# A Nanobody Against UPF0342 Protein H9861_02490

The starting design is a 119-residue nanobody that lies across the helices of UPF0342 protein H9861_02490, from Lactobacillaceae. Its CDR1 loop meets target Q49, Q53, Q56 and M67. CDR2 rests against a largely nonpolar patch around target F45, L70 and A74, while CDR3 and part of the framework cover target residues from E90 to L97.

Target sequence: MTVNIYDSVNQVASDLPKTQEFMGVQNAFAALKNDAVAFDLYEQFTGLQSKLQNAQAAGQQPAEEDMKQLQELAQKMGNMEAITNLMQAEQSLNQLLNDINSIILKPINDIYEK

Starting nanobody: DVQLVESGGGLVQAGGSLRLSCAASGFLFIIFNMYWGRQAPGKGREWVSGISPFGNATAYAKSVKGRFTISRDNAKNTLYLQMNNLKPEDTALYYCARKNLLRPFQFYWGQGTQVTVSS

Predicted starting complex, target first:
């Protein structure tokens, strides 16, 4: 007798948004959005970051003006609590996903352990 | 190709210090959040610290806050972890990571450098 593993996977996906770690990211991002100055800088920074990543993936050199703007935006964002809080919340969610992956992979790893 | 090469590990007495380095190549280093993680024998992978592009925001796991300092030198494409007041429970394989911008919560990992803290 076999199980339908996708039922279990769908349950994990349903439960993930109810975790403290997931809600922590939601709350930190909502707080960032409510800080109009920080959010405007965040959006400019992430948009430019994506532009530069896409250019590098296409084999292009980043424009000097874009790199200078990225540095200026980062300096303005540097001490904003909303940015630090979001980063910390994202790390907590990353740890949860790591833990889930470790739990899932343990039975596979056990096959090869003595 | 993305490459992350860690160095600076070794054997150190409890209370001692080490500085780890991670040389990055194959990507535009300055636009990424960079991270340190570790894995001790018999344990799962643990996030240690993260740093924003340009170094203007940092985050730490509770177990290392106040003892470890993450930094970066964007001119040298190098990530650092200064580890002070080391404890035996800090013994682990330490690796650096870059977040995949296009795929949430996926990372590129280095091979790691061993840190062993003797009591």

All structures and changes in binding here are computed, not measured. Numbering is sequential along each chain and follows no antibody scheme. Each mutant carries replacements made in the template, the best nanobody so far.

## CDR1 and the target's glutamines

Which direction does predicted binding move with F27→W?

Result: Nowhere; it stays about flat. In CDR1, F27 only grazes target Q56, and the larger tryptophan ring does no more. The template keeps F27.

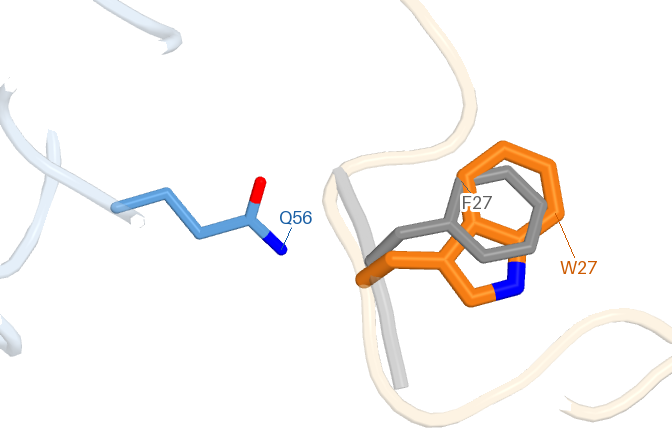
F27→W beside target Q56, with the old side chain gray, the new one orange and the target blue. The close-ups each come from a single predicted structure, whose polar contacts are dashed; the discussion ignores those that don't recur across predictions.

Is L28→D + I30→S + K99→D predicted to strengthen or weaken binding?

Result: Predicted to weaken it. In the template, L28 and I30 lean on target M67, and K99 in CDR3 forms a salt bridge with target E90. The mutant cannot be placed reliably. Lost nonpolar contact or repulsion between acids could be responsible.

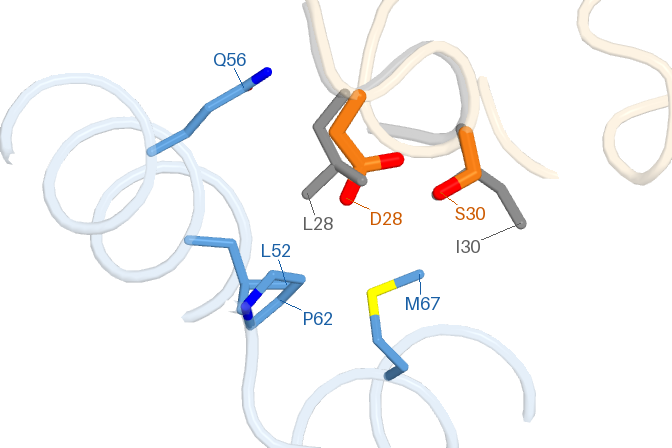
L28→D + I30→S, laid onto the earlier pose, with target L52, Q56, P62 and M67.

Does F32→Y reduce predicted affinity?

Result: No, it raises it. F32 rests against target Q53, whereas tyrosine hydrogen-bonds to it. The added hydroxyl probably suits the glutamine amide well enough to outweigh binder I31 losing its packing against target Q49. This mutant becomes the template.

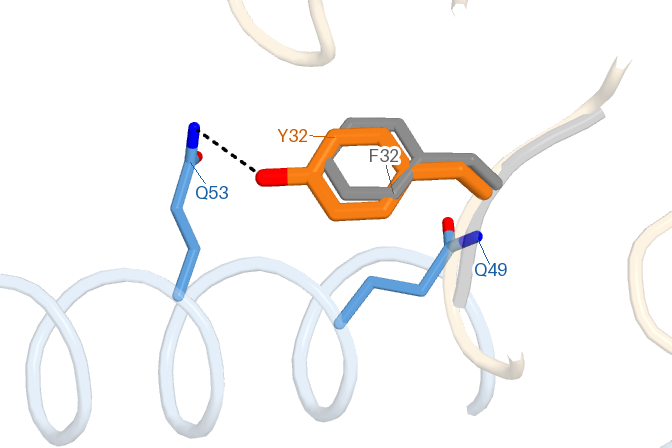
F32→Y with target Q49 and Q53.

Does L28→I + Y32→F represent an improvement in modelled binding?

Result: No, a regression. L28 lies against target P62 and M67, where isoleucine's different branching may fit less well, and F32 lacks the hydroxyl that suits target Q53. No dependable complex emerges to show either effect.

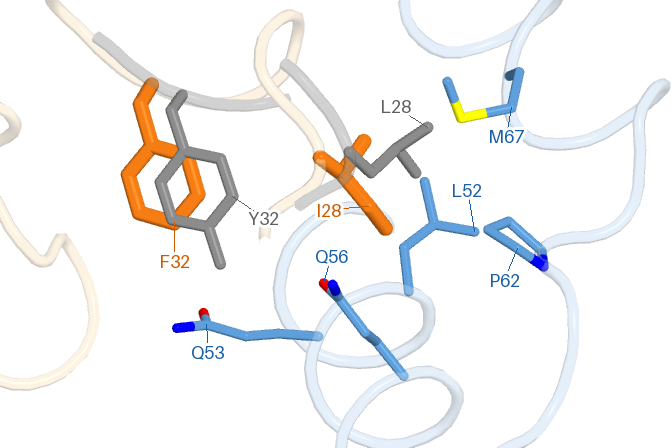
L28→I + Y32→F with target L52, Q53, Q56, P62 and M67.

Which way does computed binding move with I31→T?

Result: Downward. I31 nestles among target L52, Q53 and L70, and its backbone hydrogen-bonds to target Q49. Smaller, more polar threonine leaves the nanobody's position uncertain, suggesting that this site needs nonpolar bulk.

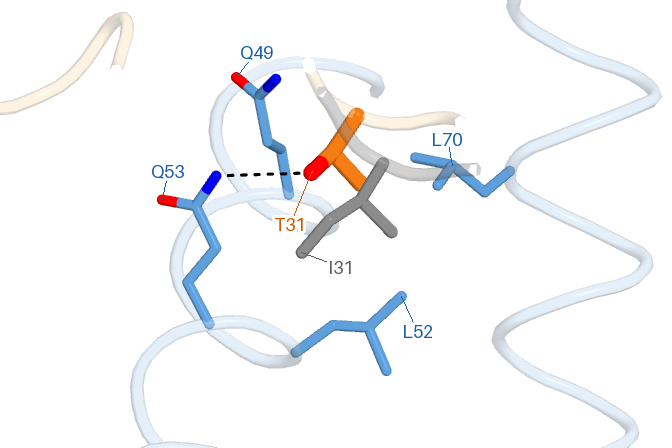
I31→T with target Q49, L52, Q53 and L70.

## CDR2 and the loops around it

Is F27→Y + Y32→F + A59→S expected to strengthen or weaken binding?

Result: Expected to weaken it. F27 is peripheral, but Y32 bonds to target Q53, and A59 in CDR2 sits against target Q88 and Q91. Removing the Y32 hydroxyl probably contributes, though the mutant yields no trustworthy structure.

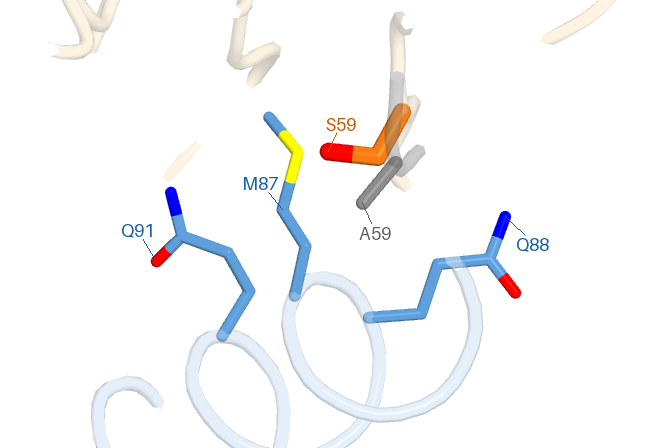
A59→S with target M87, Q88 and Q91.

Does L28→T + F54→L + Q106→F reduce computed affinity?

Result: Yes, it reduces it. T28 gives up target P62, although both it and the backbone of binder G26 gain hydrogen bonds to target Q56. In CDR2, L54 keeps target Q71 and A74 and adds Q75, but loses F45 and L70. Binder position 106 makes no lasting contact either way. The new bonds may not repay the lost nonpolar packing.

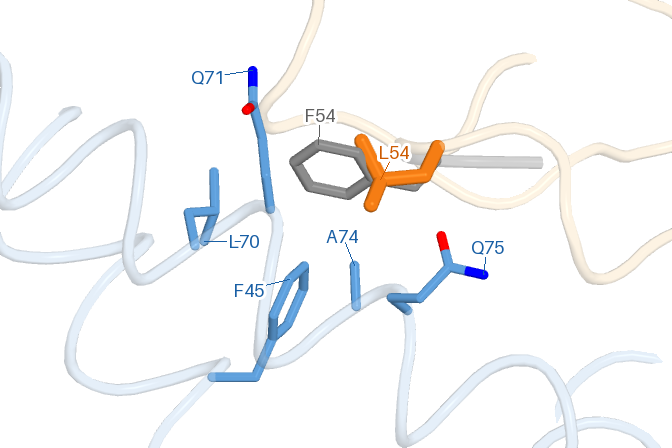
F54→L with target F45, L70, Q71, A74 and Q75.

Is Y32→L + G50→E an improvement in predicted binding?

Result: No, a large regression. Leucine cannot make tyrosine's bond to target Q53. G50 in CDR2 skims target M87 and Q91, where a long, charged side chain may lack room. Neither explanation can be checked, because the mutant has no convincing placement.

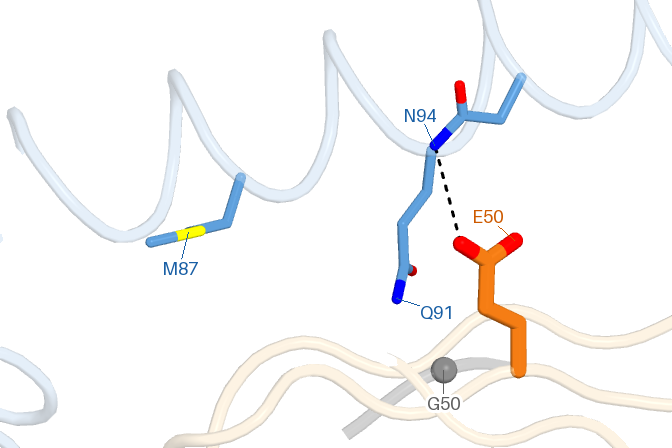
G50→E with target M87, Q91 and N94.

Which direction does modelled binding take with F27→S + I31→V + F105→A?

Result: Downward. All three side chains shrink. F27 hardly meets the target, but I31 contacts target L52 and L70, and F105 in CDR3 covers target L93, N94 and L97. Thinning both patches could explain why no clear binding mode remains.

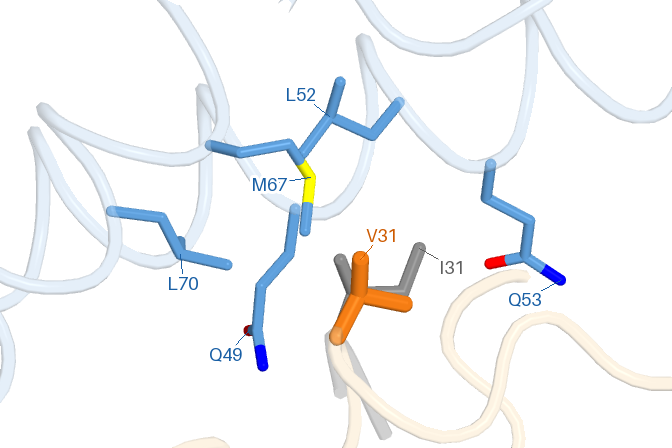
I31→V with target Q49, L52, Q53, M67 and L70.

Is P53→L predicted to strengthen or weaken binding?

Result: Predicted to weaken it. The compact P53 ring in CDR2 rests on target F45. Leucine is also nonpolar, yet gives no reliable complex, so proline's shape or its restraint on the backbone probably matters.

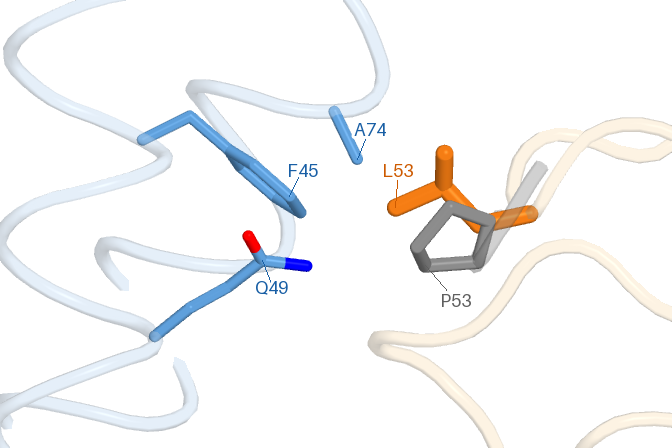
P53→L with target F45, Q49 and A74.

Does I31→L + N33→I lower expected affinity?

Result: Yes, sharply. Leucine rearranges the bulk that I31 presents to target L52, Q53 and L70. N33 has no stable target contact, though it might support the shape of CDR1. The mutant's position is unresolved, and neither replacement can be blamed alone.

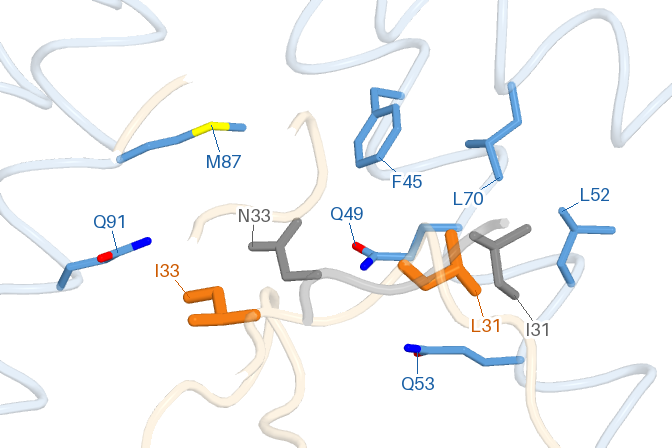
I31→L + N33→I with target F45, Q49, L52, Q53, L70, M87 and Q91.

## The nonpolar side chains of CDR3

Does Y32→D + L101→Y + F105→L improve computed binding?

Result: No, it is a step back. Y32 and L101 both engage target Q53, while F105 lies across target L93, N94 and L97. The mutant changes charge and size at the first site and removes a ring at the second. Its fit is too uncertain to separate these effects.

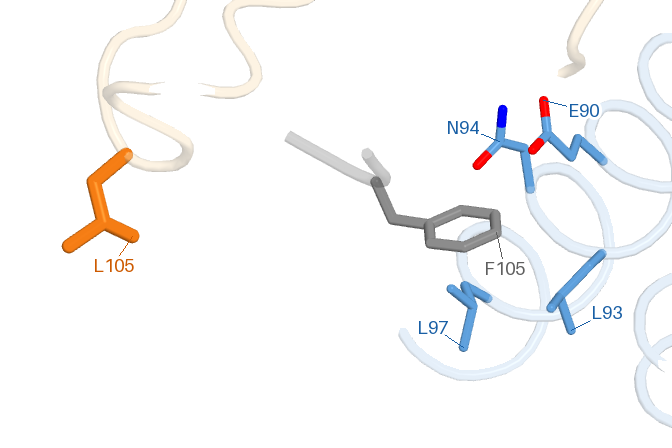
F105→L, laid onto the earlier pose, with target E90, L93, N94 and L97.

Which way does predicted binding move with L101→W?

Result: Downward. L101 fits against target Q49 and Q53. With tryptophan, the nanobody finds no well-defined position, perhaps because the rigid double ring is too large for that space.

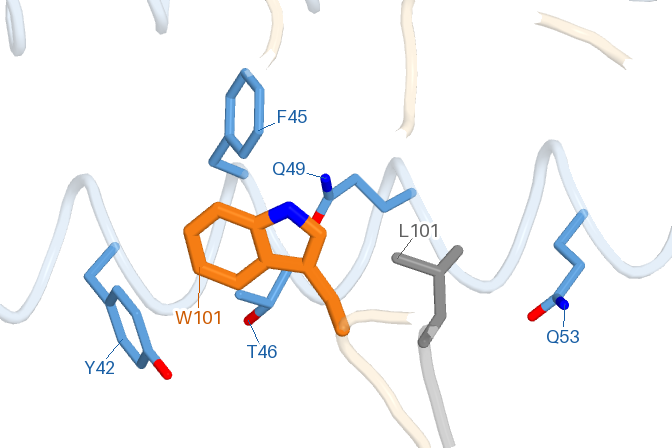
L101→W, laid onto the earlier pose, with target Y42, F45, T46, Q49 and Q53.

## The surface around target M67 and A74

Is L28→S + N56→I + A59→Q expected to strengthen or weaken binding?

Result: Expected to weaken it greatly. Serine offers little nonpolar surface to target P62 and M67. In CDR2, isoleucine cannot reproduce the N56 hydrogen bond to the backbone of target A74, and glutamine may crowd target Q88 and Q91. Without a credible complex, these causes remain possibilities.

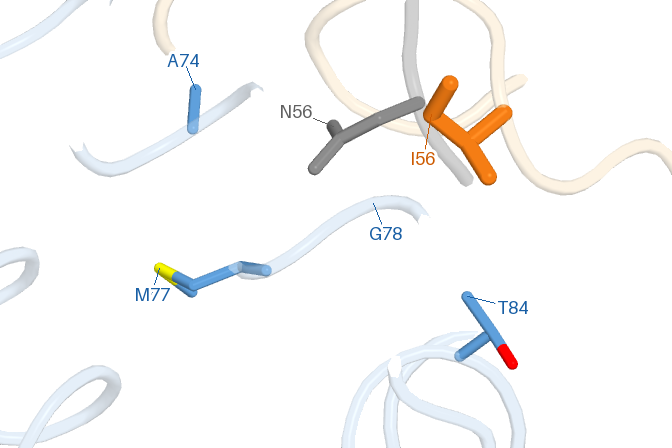
N56→I with target A74, M77, G78 and T84.

Does I30→M + N56→Y reduce modelled affinity?

Result: No, it raises it. M30 touches target M67, as I30 does. Y56 trades the backbone bond and the contact with target G78 for packing against target F45, A74, M77 and I83. Binder A57 also gains target M87, while binder I31 loses target L52 and binder W47 loses target Q91. The ring's reach across a nonpolar patch plausibly explains the gain, although neither replacement is tested alone. Both enter the template.

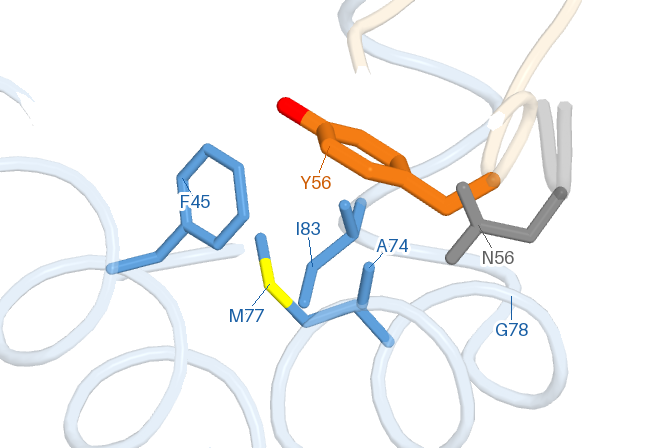
N56→Y with target F45, A74, M77, G78 and I83.

Does L28→D represent an improvement in predicted binding?

Result: No; it is about the same. In this template, L28 contributes a backbone hydrogen bond to target Q56. D28 instead lies against target Q56 and P62. Binder I31 gains contacts while A57 and F105 lose some, so the shifts may cancel. L28 stays.

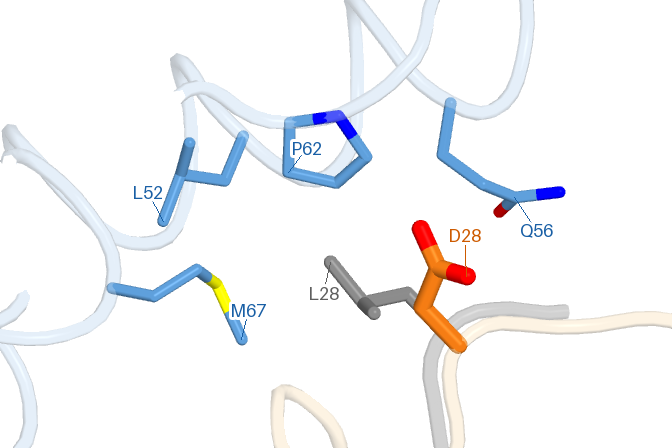
L28→D with target L52, Q56, P62 and M67.

## The helix bearing target M87 and E90

Which direction does computed binding move with T58→V?

Result: It stays roughly level. These similarly sized side chains in CDR2 only brush target M87 and Q88, so the hydroxyl seems unimportant. Binder I31 regains target L52 without evident benefit, and the template keeps T58.

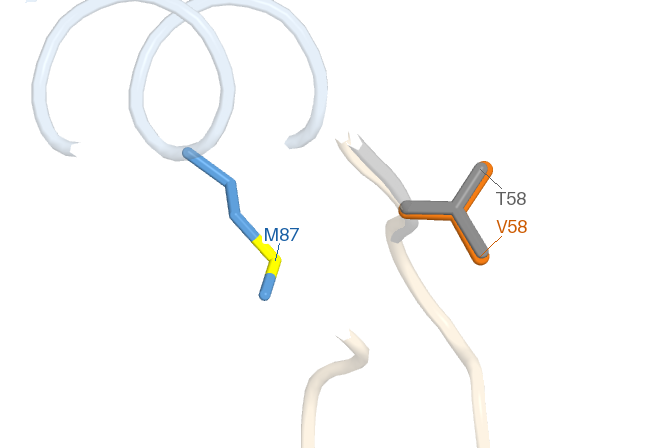
T58→V with target M87.

Is I51→Y + R103→H + P104→R predicted to strengthen or weaken binding?

Result: Predicted to strengthen it. P104 in CDR3 has no lasting target contact, but the long, positive R104 hydrogen-bonds to target Y42 and forms a salt bridge with target E90. Binder position 51 in CDR2 still only grazes target M87, and position 103 remains unengaged. Binder I31 picks up target L52 and M67. Arginine is the likeliest contributor, though its effect is not isolated. All three replacements are carried forward.

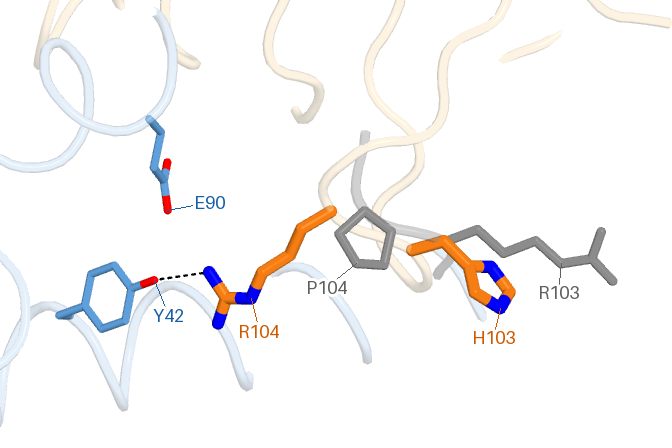
R103→H + P104→R with target Y42 and E90.

## The whole interface

The best design overall carries I30→M + F32→Y + I51→Y + N56→Y + R103→H + P104→R. It is predicted to bind far better than the starting nanobody, with moderate confidence in the modelled interface.

Final nanobody: DVQLVESGGGLVQAGGSLRLSCAASGFLFMIYNMYWGRQAPGKGREWVSGYSPFGYATAYAKSVKGRFTISRDNAKNTLYLQMNNLKPEDTALYYCARKNLLHRFQFYWGQGTQVTVSS

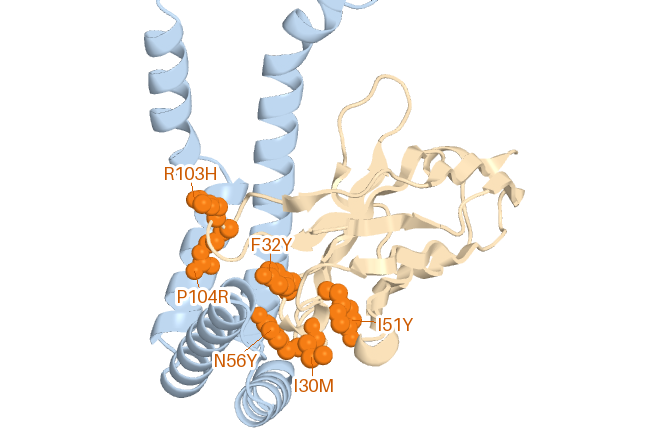
The final complex, with the target pale blue, the nanobody pale orange and side chains that differ from the start as orange spheres.

Against this target, the predictions favor closely fitted nonpolar side chains with polar partners alongside. In CDR1, they favor isoleucine at 31 against target L52 and L70, and tyrosine at 32 to hydrogen-bond with target Q53. In CDR2, they favor proline at 53 and aromatic rings at 54 and 56 over the patch around target F45 and A74. In CDR3, they favor leucine at 101, positive side chains at 99 and 104 facing target E90, and phenylalanine at 105 over target L93 and L97. Support for binder positions 54, 56, 99, 104 and 105 comes only from combined replacements.

The single replacements F27→W, L28→D and T58→V make little computed difference. The predictions argue against a small polar residue at binder position 31, leucine at 53 and tryptophan at 101. More tentatively, they discourage acids at 50 or 99 and removing the rings at 32, 54 or 105.